Nanobody variants against a Streptomyces acyl carrier protein

An aspartate on a helix of the target, a Streptomyces acyl carrier protein, marks the centre of this site: the starting nanobody gathers its CDR3 loop around it with both backbone and side-chain hydrogen bonds. Every structure and binding outcome here is a computer prediction, not a measurement.

Target sequence: MSQKAVTLSSDEILARVRVIVAEELELEDEPAAVDPSARFVEDFDADSLALIQILARIDKELTISVPVEEAENLVDLRTLADHVIALAGAERV

Starting nanobody: QLQLVESGGGLVQAGGSMRLSCAASRNIFGIVVGWHRQAPGKQRELVAKILGSRTDYADSVKGRFTISRDNTKNTVYLQMNSLKVEDTAVYYCAADSYIDDETYWGQGTQVTVSS

Numbering runs sequentially along each chain, without an antibody scheme. The central aspartate is target Asp82, held by binder Ser97, Tyr98 and Ile99. The binder's CDR1 and CDR2 cover target Glu70, Asn73 and His83. Each round modifies the incumbent, the best design so far.

Round 1 makes p.Ser97Asn/p.Tyr98Trp in CDR3, and predicted affinity is lower. Binder residue 97 trades its hydrogen bond to target Asp82 for a backbone bond to Arg92. The tryptophan leaves target Ser10 and Asp11 for Ala90, Glu91 and Arg92. Losing the serine hydroxyl may matter, but the two effects cannot be separated.

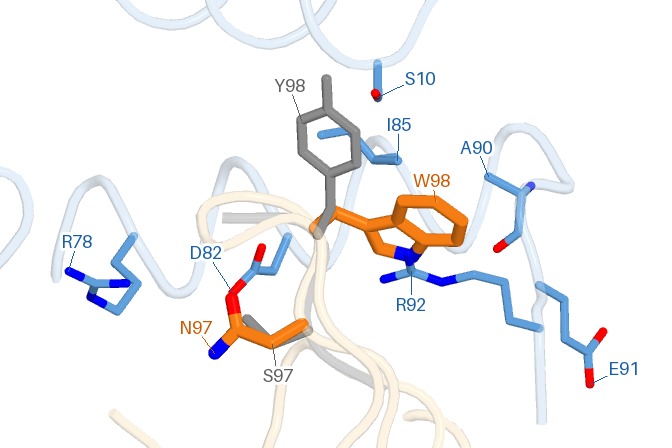
Binder p.Ser97Asn/p.Tyr98Trp near target Asp82, Ile85 and Arg92, with old side chains gray, new ones orange and target residues blue. Dashes in these pictures mark polar contacts in a single prediction; the text follows the consensus of the predictions, so the two can differ.

With p.Asn27Ser/p.Phe29His in CDR1, round 2 comes out far behind in the prediction. The variant has no reliable placement on the target, so its contacts are unknown. Binder Asn27 was peripheral, whereas Phe29 lay against target Glu70, Asn73, Leu74 and His83, a surface that a smaller, more polar ring may fill poorly.

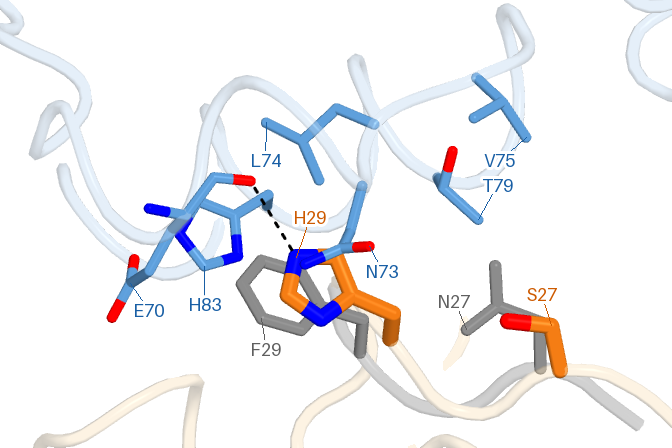
Binder p.Asn27Ser/p.Phe29His with target Asn73, Leu74 and His83.

Round 3, p.Ser53Arg/p.Ile99Tyr, leaves predicted affinity about level, and the incumbent stays. In CDR2, the arginine only grazes target Glu69 and Glu70, forming no salt bridge despite their opposite charge. The tyrosine keeps the backbone bond to target Asp82, reaches Leu14 and Pro36, and hydrogen-bonds to Arg18, without net benefit for the pair.

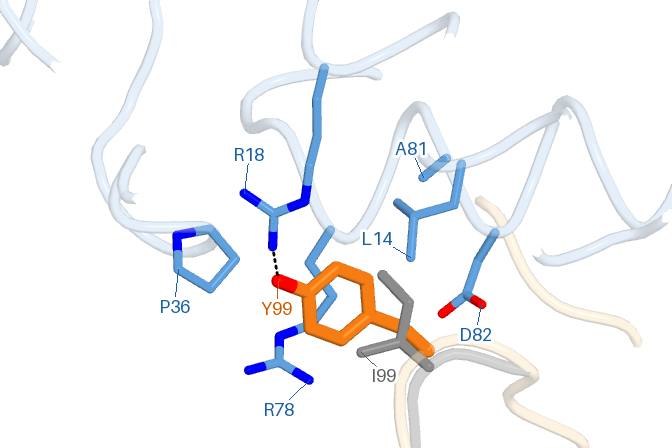
Binder p.Ile99Tyr among target Leu14, Arg18 and Pro36.

Round 4 brings p.Leu51Asn/p.Tyr98Lys, and predicted affinity is much lower. In CDR2, binder Leu51 covered target His83, Ala86 and Leu87; asparagine offers only a hydrogen bond to the histidine. The lysine retains target Asp82 and Ile85 but loses Ser10 and Asp11. Both changes put more polar groups at packing positions, a plausible shared cost.

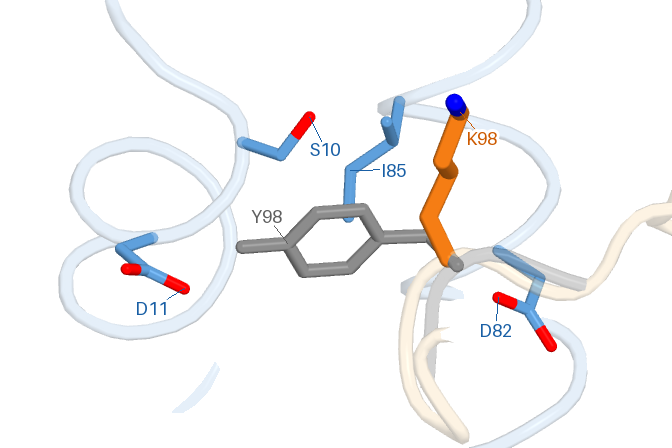
Binder p.Tyr98Lys with target Ser10, Asp11 and Ile85.

In round 5, p.Ser53Tyr comes out ahead in the prediction and becomes the incumbent. The serine hardly reached target Glu70. Tyrosine rests against target Glu69 and Glu70, bonds to Glu70 through its backbone, and hydrogen-bonds to Asn73. This single change earns the credit, probably because a long ring with a polar tip spans a gap that serine leaves open.

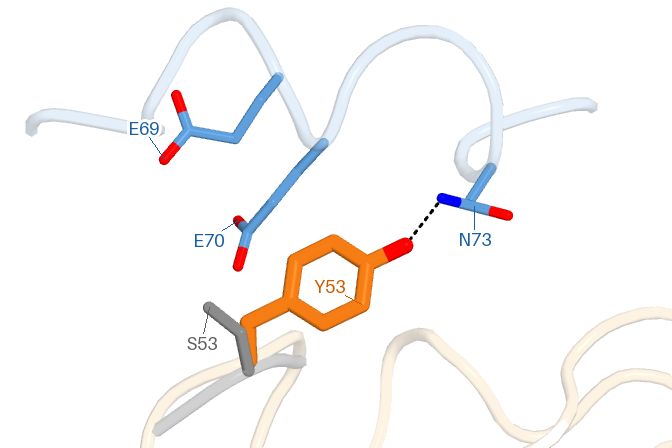
Binder p.Ser53Tyr beside target Glu69, Glu70 and Asn73.

For p.Leu51Met/p.Ile99Gln in round 6, predicted affinity is lower. Methionine keeps target Ala86 and Leu87 but lets go of His83. Glutamine hydrogen-bonds to target Asp82 and touches Ile85, giving up the isoleucine's packing against Arg78 and Ala81. Binder Tyr98 also leaves target Ser10 and Asp11. Poorer nonpolar fit at either changed position could be responsible.

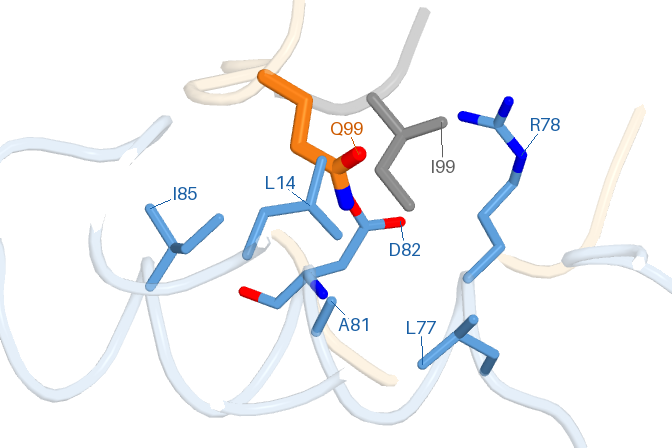
Binder p.Ile99Gln with target Arg78, Asp82 and Ile85.

Round 7 tests p.Ser97Asp, which ties approximately in the prediction and is not kept. A salt bridge to target Arg78 replaces the hydrogen bond to Asp82, but the new carboxylate sits near that aspartate, so attraction and repulsion may cancel. Binder Tyr98 again leaves target Ser10 and Asp11, suggesting those contacts are dispensable.

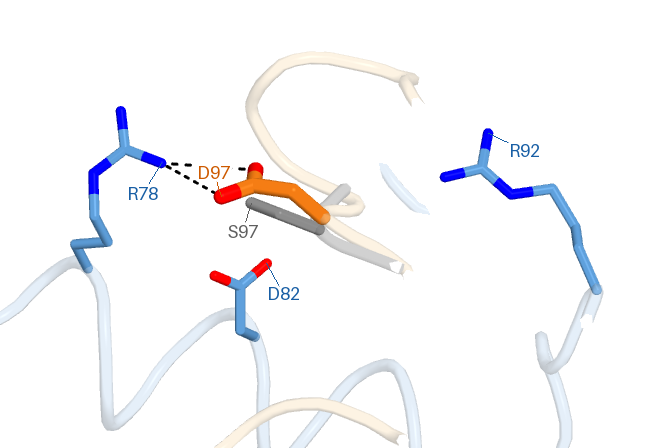
Binder p.Ser97Asp near target Arg78 and Asp82.

Round 8 combines p.Ile31Ala/p.Ile99Phe, and predicted affinity is higher; both carry forward. The CDR1 alanine largely withdraws from target Asp82. Phenylalanine preserves the backbone bond to that residue and extends the packing to target Leu14, Arg18, Pro36 and Leu77. The gain could come from covering this mostly nonpolar patch, from removing a greasy side chain beside a charge, or both.

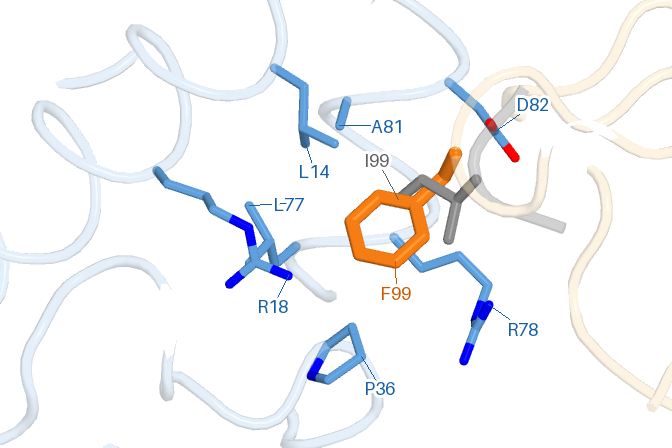
Binder p.Ile99Phe among target Leu14, Pro36 and Leu77.

In round 9, p.Gly30Leu/p.Phe99Tyr falls far behind in the prediction, with no trustworthy bound arrangement. Binder Gly30 in CDR1 made a backbone-to-backbone hydrogen bond with target His83, a close approach that may leave no room for leucine. Tyrosine at binder position 99 was tolerated in round 3, making the leucine the likelier cause.

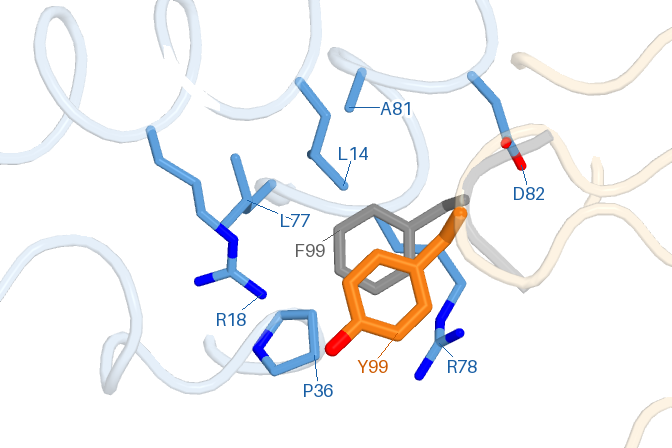
Binder p.Phe99Tyr laid onto the incumbent's pose, near target Leu14, Arg18 and Pro36.

The p.Gly52Lys/p.Arg54Lys variant of round 10 has much lower predicted affinity. Its placement is too uncertain to read contacts from. In CDR2, binder Gly52 sat just off target Glu70 and His83, while the arginine formed a salt bridge with Glu70 and touched Pro67 and Leu87. Lysine might crowd the first position or fail to reproduce arginine's reach at the second.

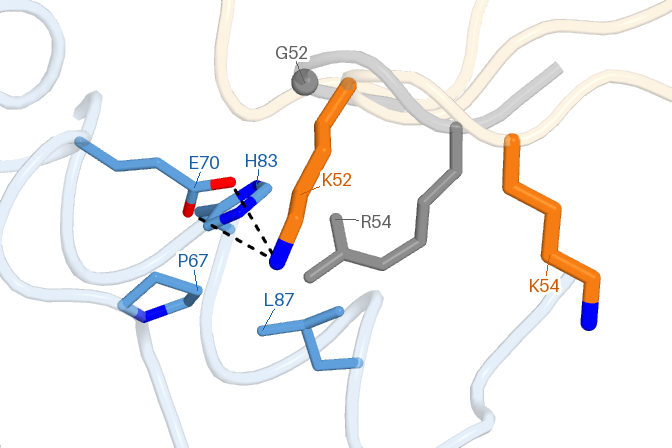
Binder p.Gly52Lys/p.Arg54Lys with target Pro67, Glu70 and His83.

Round 11 changes only p.Ala31His and comes out behind in the prediction. Histidine, like alanine, scarcely meets target Asp82, so the local contacts do not explain the result. Elsewhere, binder Arg54 loses its salt bridge to target Glu70, which suggests an indirect effect of the larger side chain.

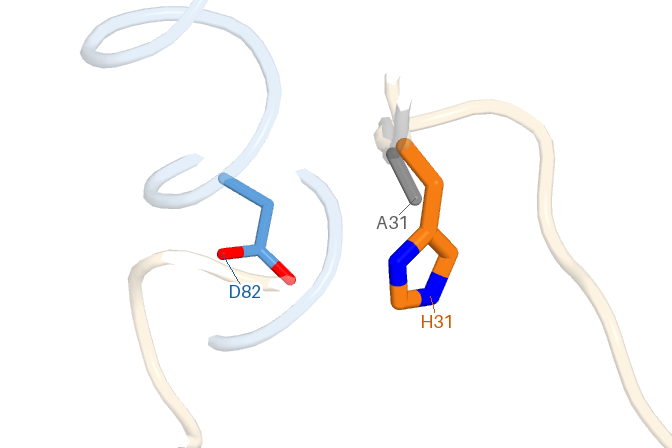
Binder p.Ala31His beside target Asp82.

With p.Asn27Gln/p.Phe29Trp in round 12, predicted affinity is lower. Both residues keep their predecessors' neighbours, but binder Tyr53 loses its hydrogen bonds to target Glu70 and Asn73. The bulkier ring may disturb the fit of the adjacent loop, and new CDR3 contacts with target Arg92 do not compensate.

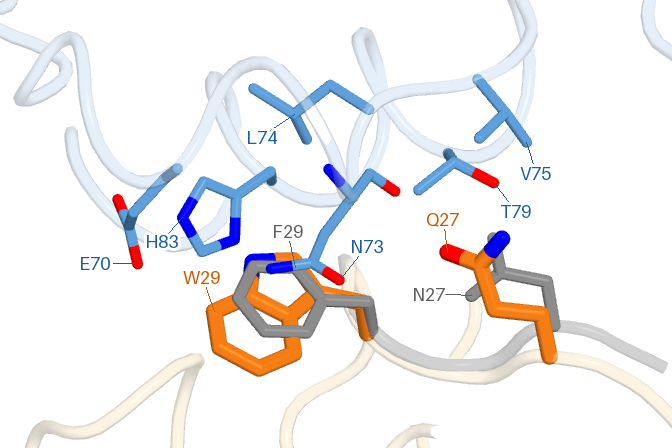
Binder p.Asn27Gln/p.Phe29Trp with target Glu70, Asn73 and Leu74.

Round 13, p.Gly30Thr/p.Asp100Gln, lands far behind in the prediction. Threonine presses against target Thr79 and His83 without the glycine's backbone bond. In CDR3, neutral glutamine forfeits the salt bridge to target Arg78 and finds no lasting partner. Either loss could be costly.

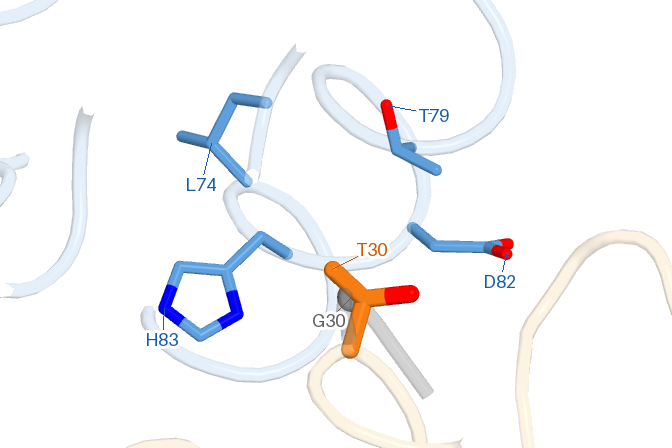
Binder p.Gly30Thr near target Thr79 and His83.

Round 14 introduces p.Asn27Thr/p.Gly52Glu, and predicted affinity is far lower. The threonine remains marginal. The glutamate lies against target Glu70 and His83, and binder Phe29 loses both of those contacts. This looks like crowding, perhaps aggravated by placing one acid beside another.

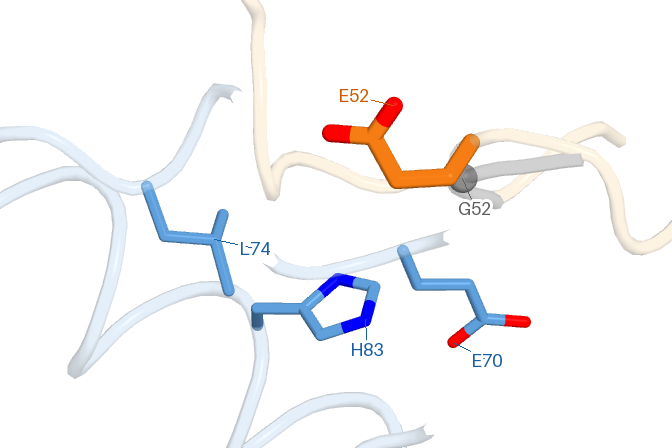
Binder p.Gly52Glu with target Glu70, Leu74 and His83.

In round 15, p.Leu51Val/p.Ser97Asp comes out behind in the prediction. Valine only skims the surface that leucine covered around target His83 and Ala86. The aspartate again pairs with target Arg78, while binder Asp100 loses that partner and binder Phe99 loses its backbone bond to target Asp82. Since p.Ser97Asp was neutral on an earlier incumbent, suspicion leans toward the shorter valine.

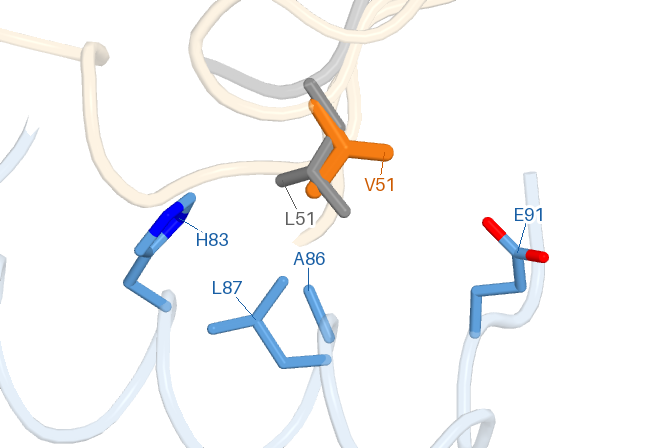
Binder p.Leu51Val near target His83, Ala86 and Leu87.

For round 16, p.Gly52Arg/p.Tyr98His gives much lower predicted affinity. Arginine gains a salt bridge to target Glu70, and histidine reaches target Ala90 and Arg92. However, binder Leu51 loses target His83, and binder Tyr53 loses its hydrogen bonds. Even with a complementary charge, a side chain at binder position 52 appears to displace its neighbours.

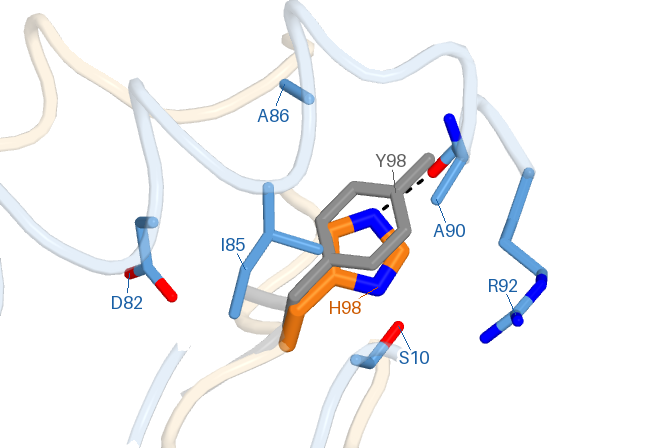
Binder p.Tyr98His with target Ile85, Ala90 and Arg92.

Round 17 makes p.Tyr98Phe/p.Phe99Ile, which comes out ahead in the prediction and takes over as incumbent. Both residues keep their backbone bonds to target Asp82. Lacking the hydroxyl, binder Phe98 adds target Ala90, Glu91 and Arg92 to its packing, while the restored isoleucine still covers target Leu14, Pro36, Leu77 and Arg78. Binder Lys49 gains a salt bridge to target Glu91, and framework His36 meets target Val93. Closer engagement of the target's tail may explain the gain, though neither change is isolated.

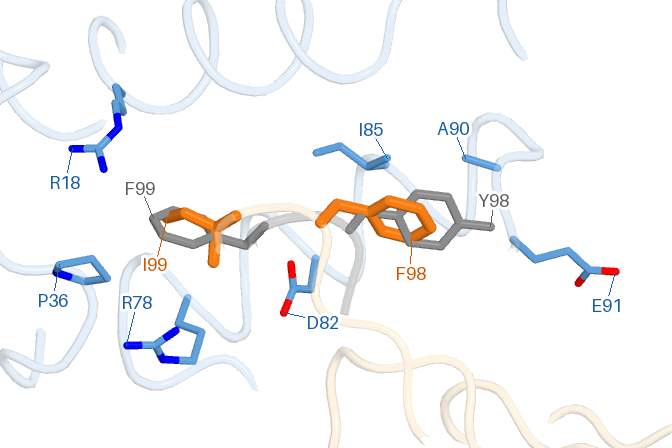
Binder p.Tyr98Phe/p.Phe99Ile among target Pro36, Asp82, Ile85 and Glu91.

With p.Phe29Tyr in round 18, predicted affinity is essentially unchanged, and the incumbent stands. The tyrosine hydrogen-bonds to target Glu70 and touches His83, but binder Tyr53 loses its hold on target Glu70 and Asn73. The two rings seem to compete for the same surface in a roughly even trade.

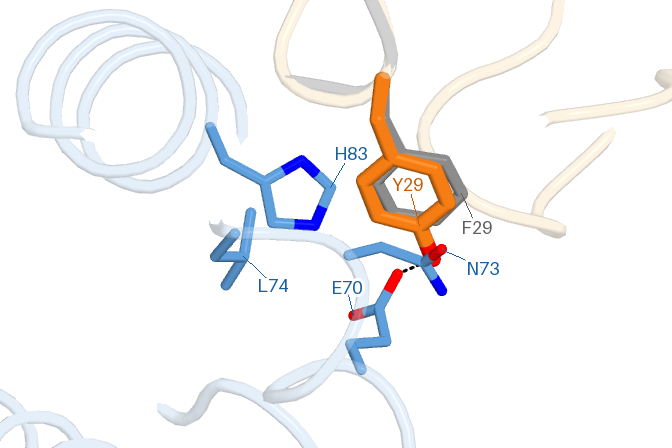
Binder p.Phe29Tyr with target Glu70, Asn73 and His83.

The best design overall is that of round 17. It differs from the start by p.Ile31Ala/p.Ser53Tyr/p.Tyr98Phe, has a confidently modelled interface, and comes out far ahead of the starting nanobody in the prediction.

Final nanobody: QLQLVESGGGLVQAGGSMRLSCAASRNIFGAVVGWHRQAPGKQRELVAKILGYRTDYADSVKGRFTISRDNTKNTVYLQMNSLKVEDTAVYYCAADSFIDDETYWGQGTQVTVSS

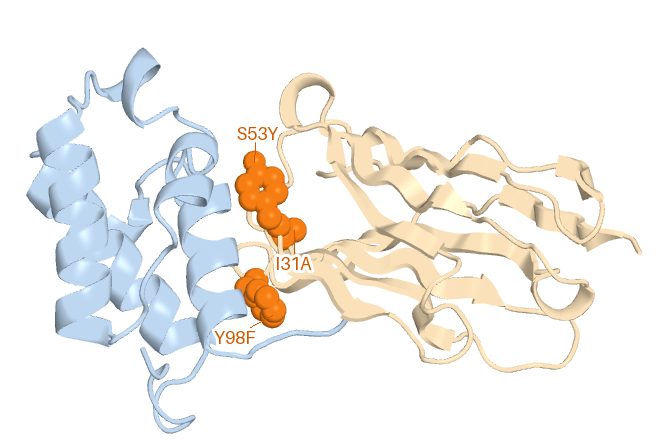
The final complex, with target pale blue, binder pale orange and side chains that differ from the start as orange spheres.

The predictions favor a binder that holds target Asp82 through the CDR3 backbone at positions 98 and 99, supported by Ser97. Binder Phe98 lies along target Ile85, Ala86 and the tail, and isoleucine or phenylalanine at 99 covers the patch around target Leu14 and Pro36. Across target Glu70, Asn73 and His83, they favor binder Tyr53, phenylalanine or tyrosine at 29, and leucine at 51, with a small alanine nearby at 31. Salt bridges complete the interface, joining binder Lys49, Arg54, Asp100 and Asp101 to target Glu91, Glu70, Arg78 and Arg92, respectively.

The predictions also favor keeping binder Gly30 and Gly52: every variant replacing either falls far behind, although each carries a second change. With the same caveat, they disfavor replacing binder Leu51, putting histidine or tryptophan at 29, or putting lysine, histidine or tryptophan at 98. On this target, a new salt bridge or hydrogen bond brings no predicted advantage when it merely displaces a neighbour that already fits.